The target is a winged helix-turn-helix domain-containing protein from Pseudomonadota, possibly a single domain of it.

Target sequence: MPNASYQPSMALREHMLNGERVSLLEAMLLFGVQNPNAEFDRIKKDGFLIKSDRVPMAKILRRINEYAVCKPPEQLPIREIQMTEYWISR

Starting binder sequence: SFEEIYKRAKKRAKEMFKELKGGDEDNYEIVLFILEFGLDVFEKEHDKRKKNGKAPLSLEDYEKILIKVLRYLFKQLKNDEKRSLAFDLAEQ

Co-folded model of the target and the binder:
Amino acid sequence: MPNASYQPSMALREHMLNGERVSLLEAMLLFGVQNPNAEFDRIKKDGFLIKSDRVPMAKILRRINEYAVCKPPEQLPIREIQMTEYWISR
Amino acid sequence: SFEEIYKRAKKRAKEMFKELKGGDEDNYEIVLFILEFGLDVFEKEHDKRKKNGKAPLSLEDYEKILIKVLRYLFKQLKNDEKRSLAFDLAEQ
């Protein structure tokens, strides 16, 4: 197969290896990873540490807005809904 | 097409909202926001990969991802409903 194929799990891994934080929502929507937790497990098996933290949804949506315009409805309590973001620890 | 994927995901979201407590229209609009935003991102990434000579994900893969995002969102909304109920009970 040509090397030009897009590999969602590798793109996600490269992003995280550059020190970026990512949520499950971002992994699925921005990178196209169908099962982000499986990739996190593979990263752990390769000897890296995955850390996580609870953050407001607003933080994640702000980060996504760098890729596409995101205008959440007023009914969505983005400052109160807690989501998890993940990163590779140094 | 992406429009067909959106229509199927929207129908599934309507079915799932029948099972959730609370304001159907408000929760449904939140789910539609995520689906519309997700499809906008998918279309942009699909076109970008084709222009760069890279094989894009299949439309079936994008649909699977949307369904997983929908399920994930329902879990977050359901957890928020439980937190809100616990808060209301604590005020009594």

All structures and binding outcomes here are computed predictions, not laboratory measurements.

The first round changes the binder's Arg49 to Glu and Lys54 to His. Arg49, in helix 2, rests against target Tyr6, while Lys54, in the following loop, grazes target Ala4. Once these substitutions are introduced, the design is predicted to become a much weaker binder. Glu49 only brushes Tyr6, His54 adds nothing, and the binder shifts, losing contact with target Gln75 and Glu80. A short, acidic side chain may cover the tyrosine ring poorly, though either substitution could be responsible. The starting design stays.

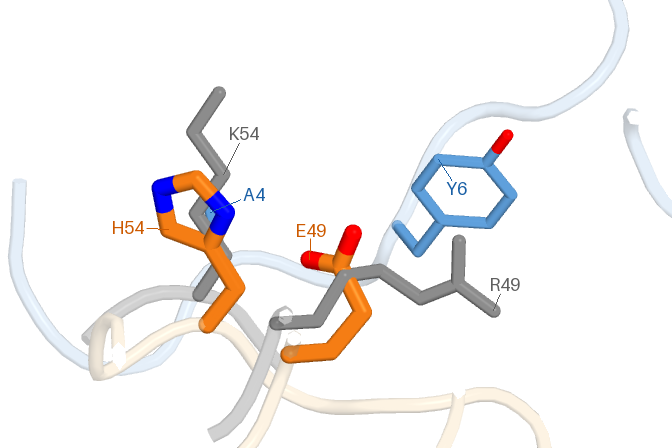
Arg49 to Glu and Lys54 to His near target Ala4 and Tyr6, with old side chains gray, new ones orange and target residues blue. Dashes in these pictures mark polar contacts in a single prediction; the discussion ignores those that don't recur across predictions.

The second round changes Phe37 to Met in helix 2, where the ring touches target Leu29, Ile64, Ala68 and Cys70. Here the model predicts that the substitution raises affinity. The binder resettles, with Met37 against target Leu61, Ile64 and Ala68. Flexible methionine probably fits this hydrophobic helical surface better than a rigid ring does. Met37 is carried forward.

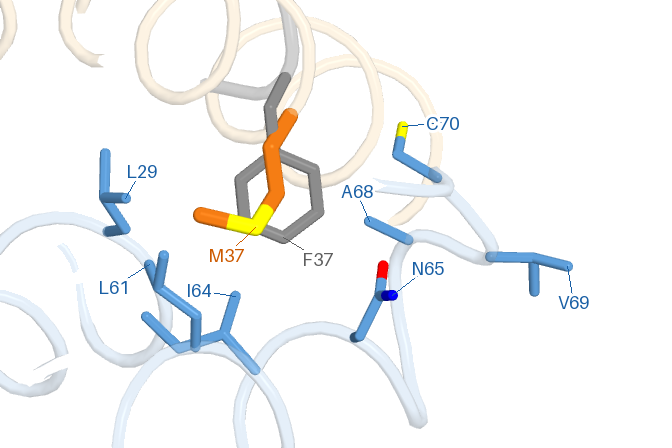
Phe37 to Met among target Leu29, Leu61, Ile64, Ala68 and Cys70.

Next comes Phe33 to Trp, one helical turn away. Phe33 lies against target Leu61 and the loop residues Cys70, Lys71 and Pro72. If this substitution is made, the binder is expected to bind far worse than the best design so far. Trp33 reaches Pro73 but leaves Leu61 and Cys70, and neighboring binder residues lose target Met57 and Leu76. In this setting, the larger ring seems to disturb the surrounding fit. Phe33 is retained.

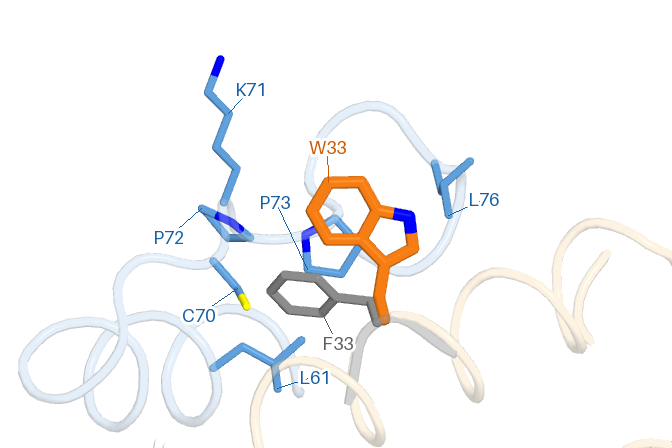
Phe33 to Trp beside target Leu61, Cys70, Lys71, Pro72 and Pro73.

Round four changes Tyr72 to Glu and Phe87 to Ala, both in helix 3. Tyr72 covers target Leu24, Met28 and Met83, whereas Phe87 has no lasting target contact. With both introduced, the predicted interaction persists about unaltered. Glu72 keeps only Met28, and Ala87 stays clear of the target. The tyrosine's wider coverage may be dispensable, or its loss may be offset by new helix 2 contacts with target Asn65 and Cys70. Neither substitution is kept.

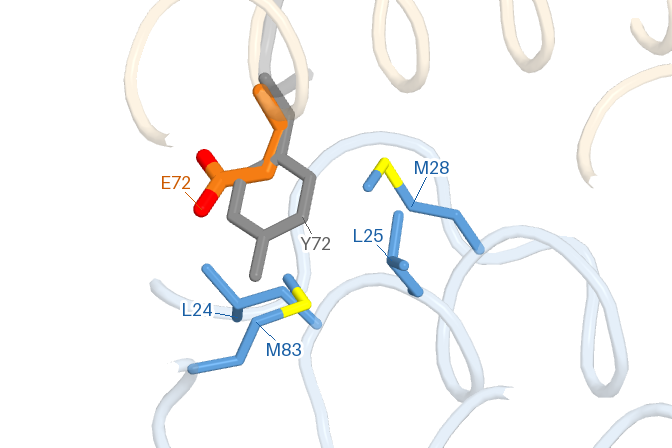
Tyr72 to Glu near target Leu24, Leu25, Met28 and Met83.

Round five pairs Val69 to Arg with Tyr72 to Asp. Val69, in helix 3, nestles against target Leu25, Met28 and Leu29, next to the patch under Tyr72. Predicted binding worsens sharply, and the model cannot place the binder with confidence, so no new contacts can be read. Since an acid at position 72 was tolerated, the likelier cause is a long, charged arginine forced among hydrophobic side chains, although Asp72 may contribute. Both are discarded.

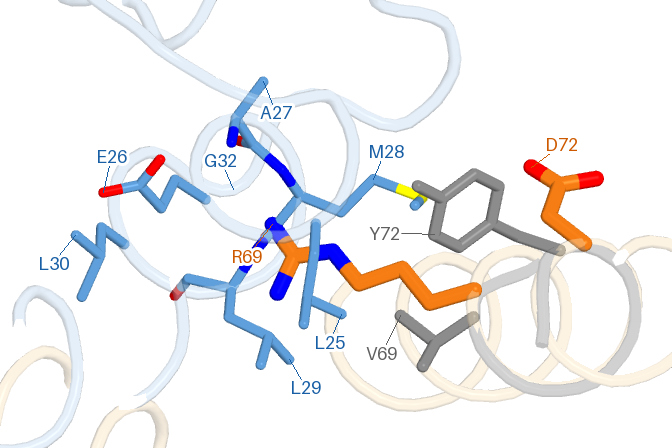
Val69 to Arg and Tyr72 to Asp, overlaid on the earlier design's pose near target Leu25, Met28 and Leu29.

Round six changes Ile30 to Leu and Lys54 to Ile. Ile30, in helix 2, touches target Met57, Leu76 and Pro77, and Lys54 still only grazes target Ala4. After these substitutions, the binder likely binds tighter, according to the model. Leu30 exchanges Pro77 for Ile78, while Ile54 settles against target Ser5 and Tyr6. A branched hydrophobic side chain plausibly gives the binder's loop a hold on the target's N-terminal segment, but the two effects cannot be separated. Both join the best design so far.

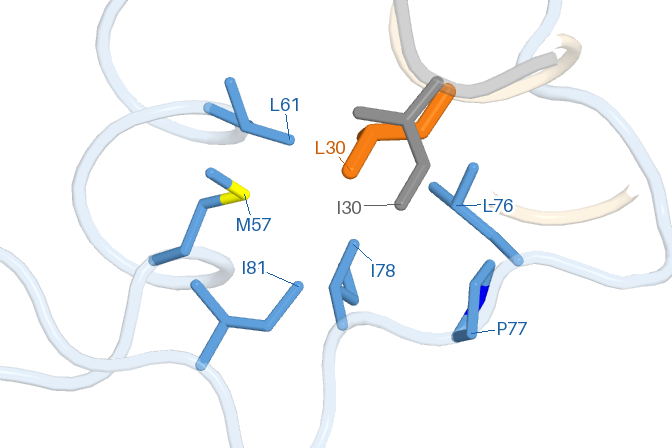
Ile30 to Leu beside target Met57, Leu76, Pro77 and Ile78.

Round seven makes Asp40 to Asn and Arg49 to Leu in helix 2. Asp40 sits against target Ala68 and Cys70, and Arg49 against target Tyr6. Once these are introduced, the design becomes a tighter binder in the prediction. Both new residues keep the same partners, and binder Leu57 gains contact with target Gly32. Each substitution removes a charge from beside uncharged residues, which may reduce the cost of shedding water, and leucine suits an aromatic neighbor. The pair is carried forward.

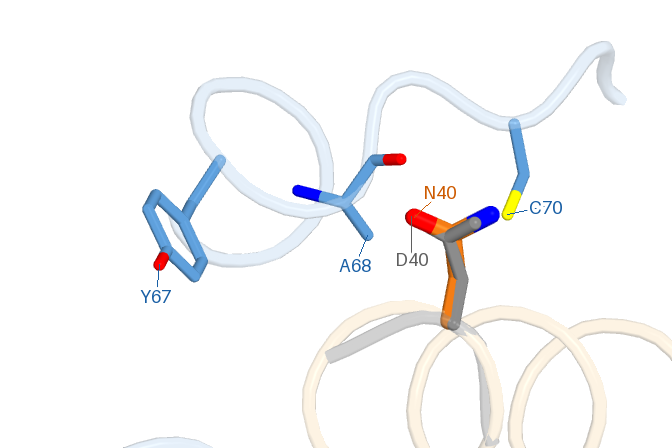
Asp40 to Asn near target Tyr67, Ala68 and Cys70.

Round eight tries Asn40 to Arg and Lys44 to Arg. Asn40 touches target Ala68 and Cys70, while Lys44, a turn further along helix 2, leans on target Tyr67 and hydrogen-bonds to its backbone. Together they leave predicted affinity about unchanged. Arg40 keeps its neighbors and bonds to the backbone of target Val69, and Arg44 bonds to that of Tyr67 and Ala68. Such bonds may merely replace bonds to water. Neither substitution is adopted.

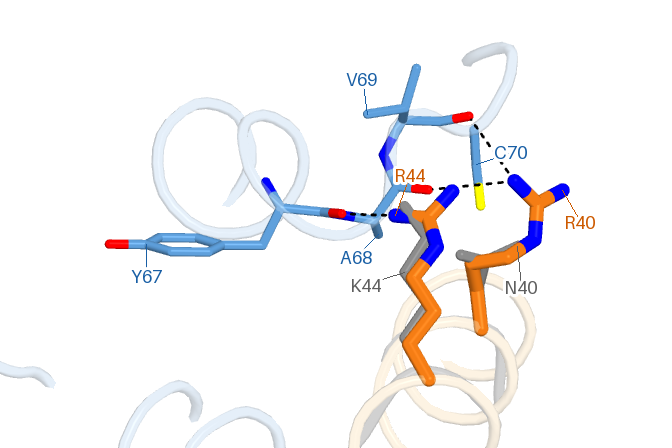
Asn40 to Arg and Lys44 to Arg along target Tyr67, Ala68, Val69 and Cys70.

Round nine combines Lys44 to Arg with Leu77 to Phe. Lys44 engages target Tyr67 as before, and Leu77, in helix 3, only skims target Ile81. If these are made, the binder is expected to bind about equally well. Arg44 preserves the backbone hydrogen bond but no longer leans on Tyr67, while Phe77 reaches target Met57 and Ile81. Small gains and losses may cancel, and the best design so far stands.

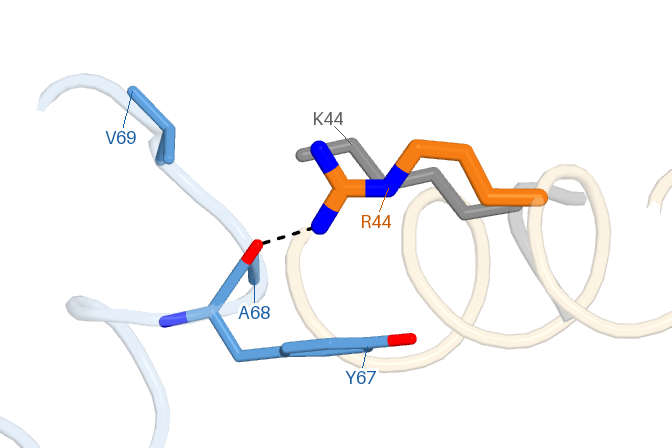
Lys44 to Arg near target Tyr67, Ala68 and Val69.

Round ten changes Met37 to Ser and Ile54 to Tyr. Met37 now spans target Leu61, Ile64, Asn65, Ala68 and Cys70, and Ile54 lies along target Ala4, Ser5 and Tyr6. With these substitutions, the modelled interaction weakens greatly. Ser37 retains only Cys70, and Tyr54 only Ala4. Small, polar serine probably leaves the hydrophobic patch unfilled, while tyrosine seems to fit the N-terminal segment poorly. Either could account for the loss, and both are dropped.

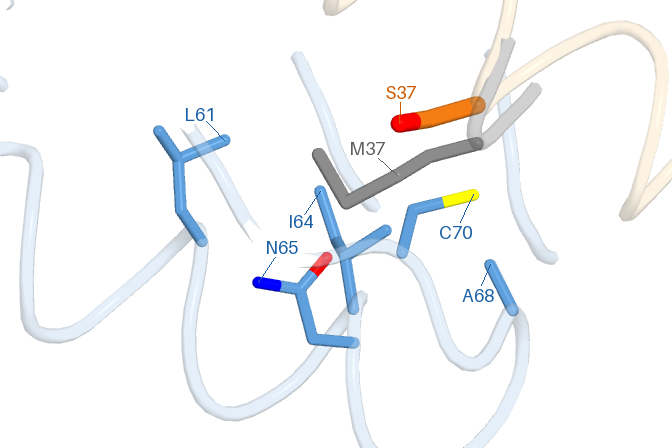
Met37 to Ser facing target Leu61, Ile64, Asn65, Ala68 and Cys70.

Round eleven makes Leu30 to Val and Leu57 to Phe. In the best design so far, Leu30 touches target Met57, and the loop residue Leu57 touches target Tyr6, Pro8 and Gly32. Predicted binding worsens. Val30 leaves Met57 for Pro77 and Ile78. Phe57 keeps the same partners, but a backbone hydrogen bond between binder Ala55 and target Tyr6 disappears. Valine may be too short, or phenylalanine may nudge the loop out of position. Both leucines stay.

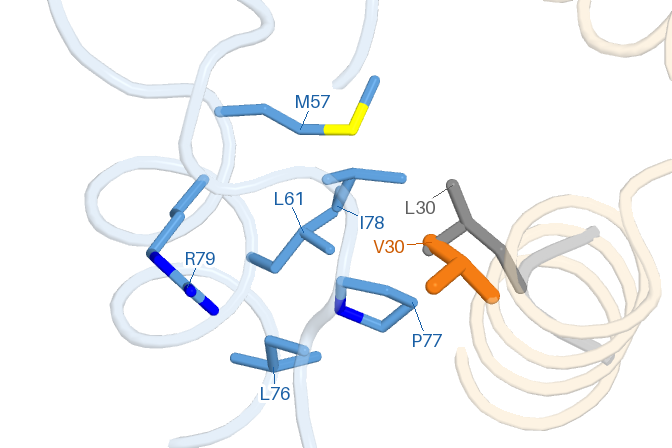
Leu30 to Val near target Met57, Leu76, Pro77 and Ile78.

Round twelve changes Ala55 to Lys. This loop residue touches target Ser5 and forms backbone-to-backbone hydrogen bonds with target Ala4 and Tyr6. After the substitution, the binder is predicted to bind much as before. Lys55 preserves all these contacts, probably because the pairing depends on the main chain. Elsewhere, binder Arg83 approaches the like-charged target Arg54 without evident cost. Ala55 remains.

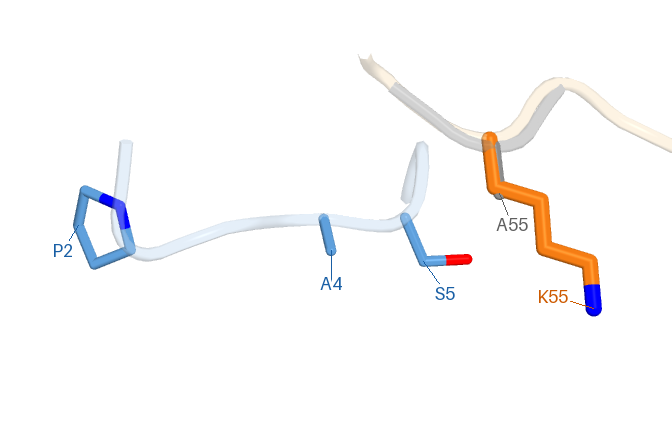
Ala55 to Lys beside target Pro2, Ala4 and Ser5.

Round thirteen introduces Asn40 to Phe and Lys48 to Phe in helix 2. Asn40 rests on target Ala68 and Cys70, while Lys48 just reaches target Tyr67. With both in place, the design is computed to be a weaker binder. Phe40 keeps the same neighbors, Phe48 finds no stable partner, and binder Met37 loses target Asn65 and Ala68. A rigid ring at position 40 may crowd the methionine's site, though its effect is not isolated. Neither is kept.

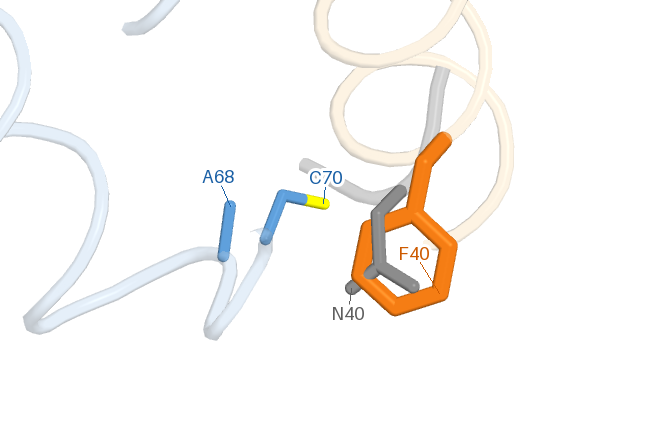
Asn40 to Phe against target Ala68 and Cys70.

Round fourteen changes Ile65 to Val and Asp80 to His in helix 3. Ile65 contacts target Met28 and Gly32, and Asp80 contacts target Ile81. The pair keeps predicted affinity roughly where it was. Val65 holds the same partners, suggesting that a smaller branched side chain suffices, and His80 adds target Glu80 without apparent benefit. The best design so far is unchanged.

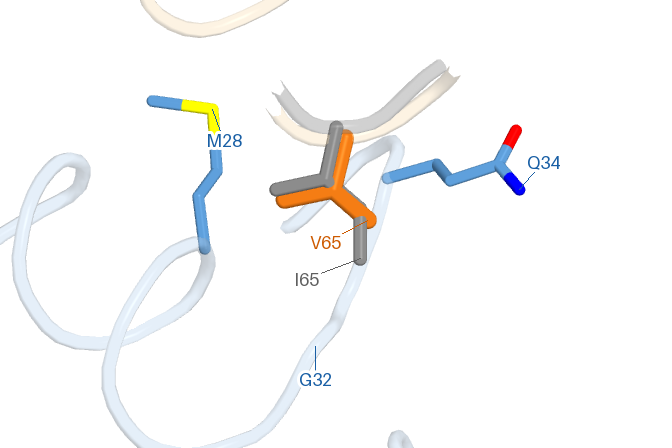
Ile65 to Val near target Met28, Gly32 and Gln34.

Round fifteen pairs Asn40 to Arg with Glu45 to Arg. Asn40 touches target Ala68 and Cys70, and Glu45, also in helix 2, lies against target Tyr67 and hydrogen-bonds to it. If these are made, the binder is expected to bind the target about as well. Arg40 keeps its partners, while Arg45 bonds instead to target Tyr6 and the backbone of target Leu30. The new polar contacts may compensate for the old. Neither substitution is carried forward.

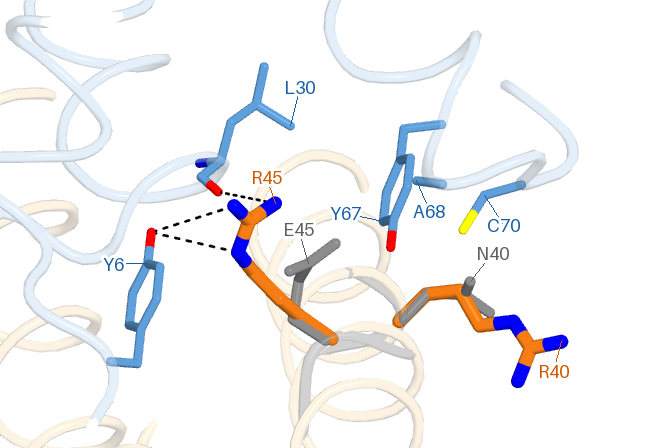
Asn40 to Arg and Glu45 to Arg among target Tyr6, Leu30, Tyr67, Ala68 and Cys70.

Round sixteen makes Asn40 to Arg alone, at the same site beside target Ala68 and Cys70. Once it is introduced, the predicted interaction stays essentially the same. Arg40 touches both residues, so the position tolerates a positive charge, perhaps because the long side chain can hold its tip toward water. Asn40 stays.

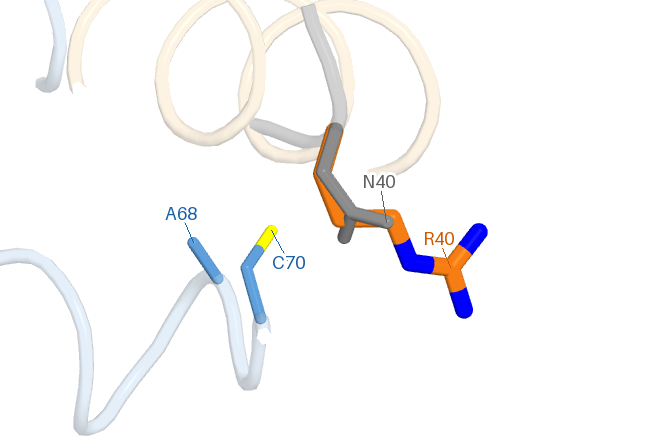
Asn40 to Arg beside target Ala68 and Cys70.

Round seventeen combines Phe33 to Trp with Gln76 to Ile. Phe33 now lies along the target loop from Cys70 to Pro73, and Gln76, in helix 3, grazes target Gln82 and Met83. Predicted binding holds. Trp33 touches target Leu61, Asn65, Leu76 and Lys71 through Pro73, and hydrogen-bonds to the backbone of Cys70 and Lys71. Ile76 remains at the margin. Tryptophan's earlier penalty therefore seems to depend on context, whether the intervening substitutions or Ile76, and the contacts do not explain why its broader reach brings no gain. Neither is adopted.

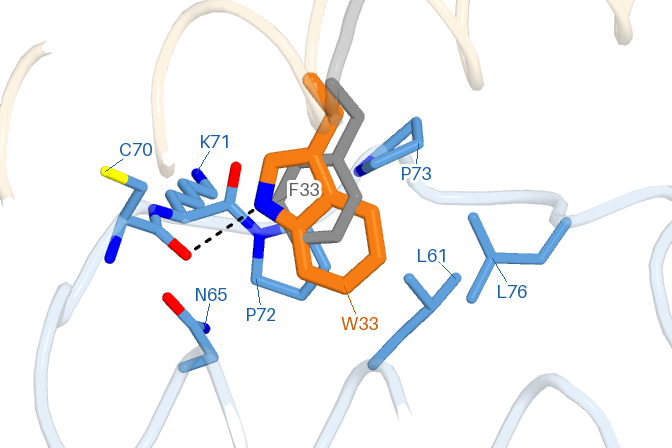
Phe33 to Trp among target Leu61, Asn65, Cys70, Lys71, Pro72, Pro73 and Leu76.

The best design overall comes from round seven and carries Ile30 to Leu, Phe37 to Met, Asp40 to Asn, Arg49 to Leu and Lys54 to Ile. It is predicted to bind far better than the starting design, with a confidently modelled interface.

Final binder sequence: SFEEIYKRAKKRAKEMFKELKGGDEDNYELVLFILEMGLNVFEKEHDKLKKNGIAPLSLEDYEKILIKVLRYLFKQLKNDEKRSLAFDLAEQ

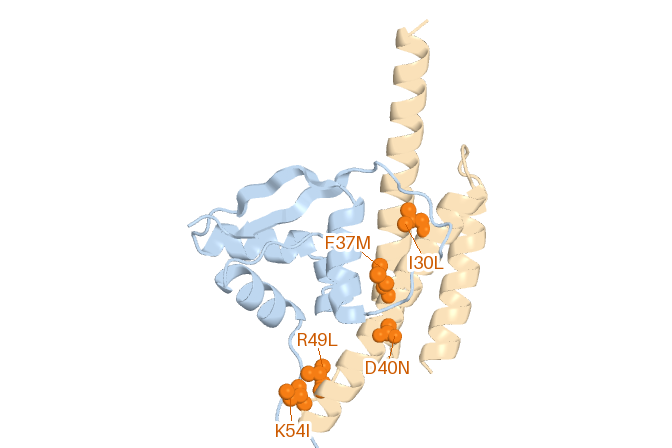
The final complex, with the target pale blue, the binder pale orange and side chains that differ from the start as orange spheres.

The predictions favor a binder that covers this target's hydrophobic patches with closely fitting side chains. On helix 2, flexible Met37 against target Leu61, Ile64 and Ala68 is the only gain traced to a single substitution. It is accompanied by Leu30 on target Met57 and Phe33 along the loop from target Cys70 to Pro73. On helix 3, compact hydrophobic residues at positions 65 and 69 suit the surface around target Met28. At the target's N-terminal segment, the predictions favor aliphatic Leu49, Ile54 and Leu57 around Tyr6, with backbone pairing from position 55.

Binder positions 40, 44, 45 and 55 accept other polar or charged side chains, but extra hydrogen bonds bring no predicted gain. The predictions argue against tryptophan at 33, which is neutral at best. Less certainly, because each comes paired with another substitution, they also disfavor arginine at 69, glutamate at 49, shorter side chains at 30 and 37, and aromatic rings at 40, 54 and 57.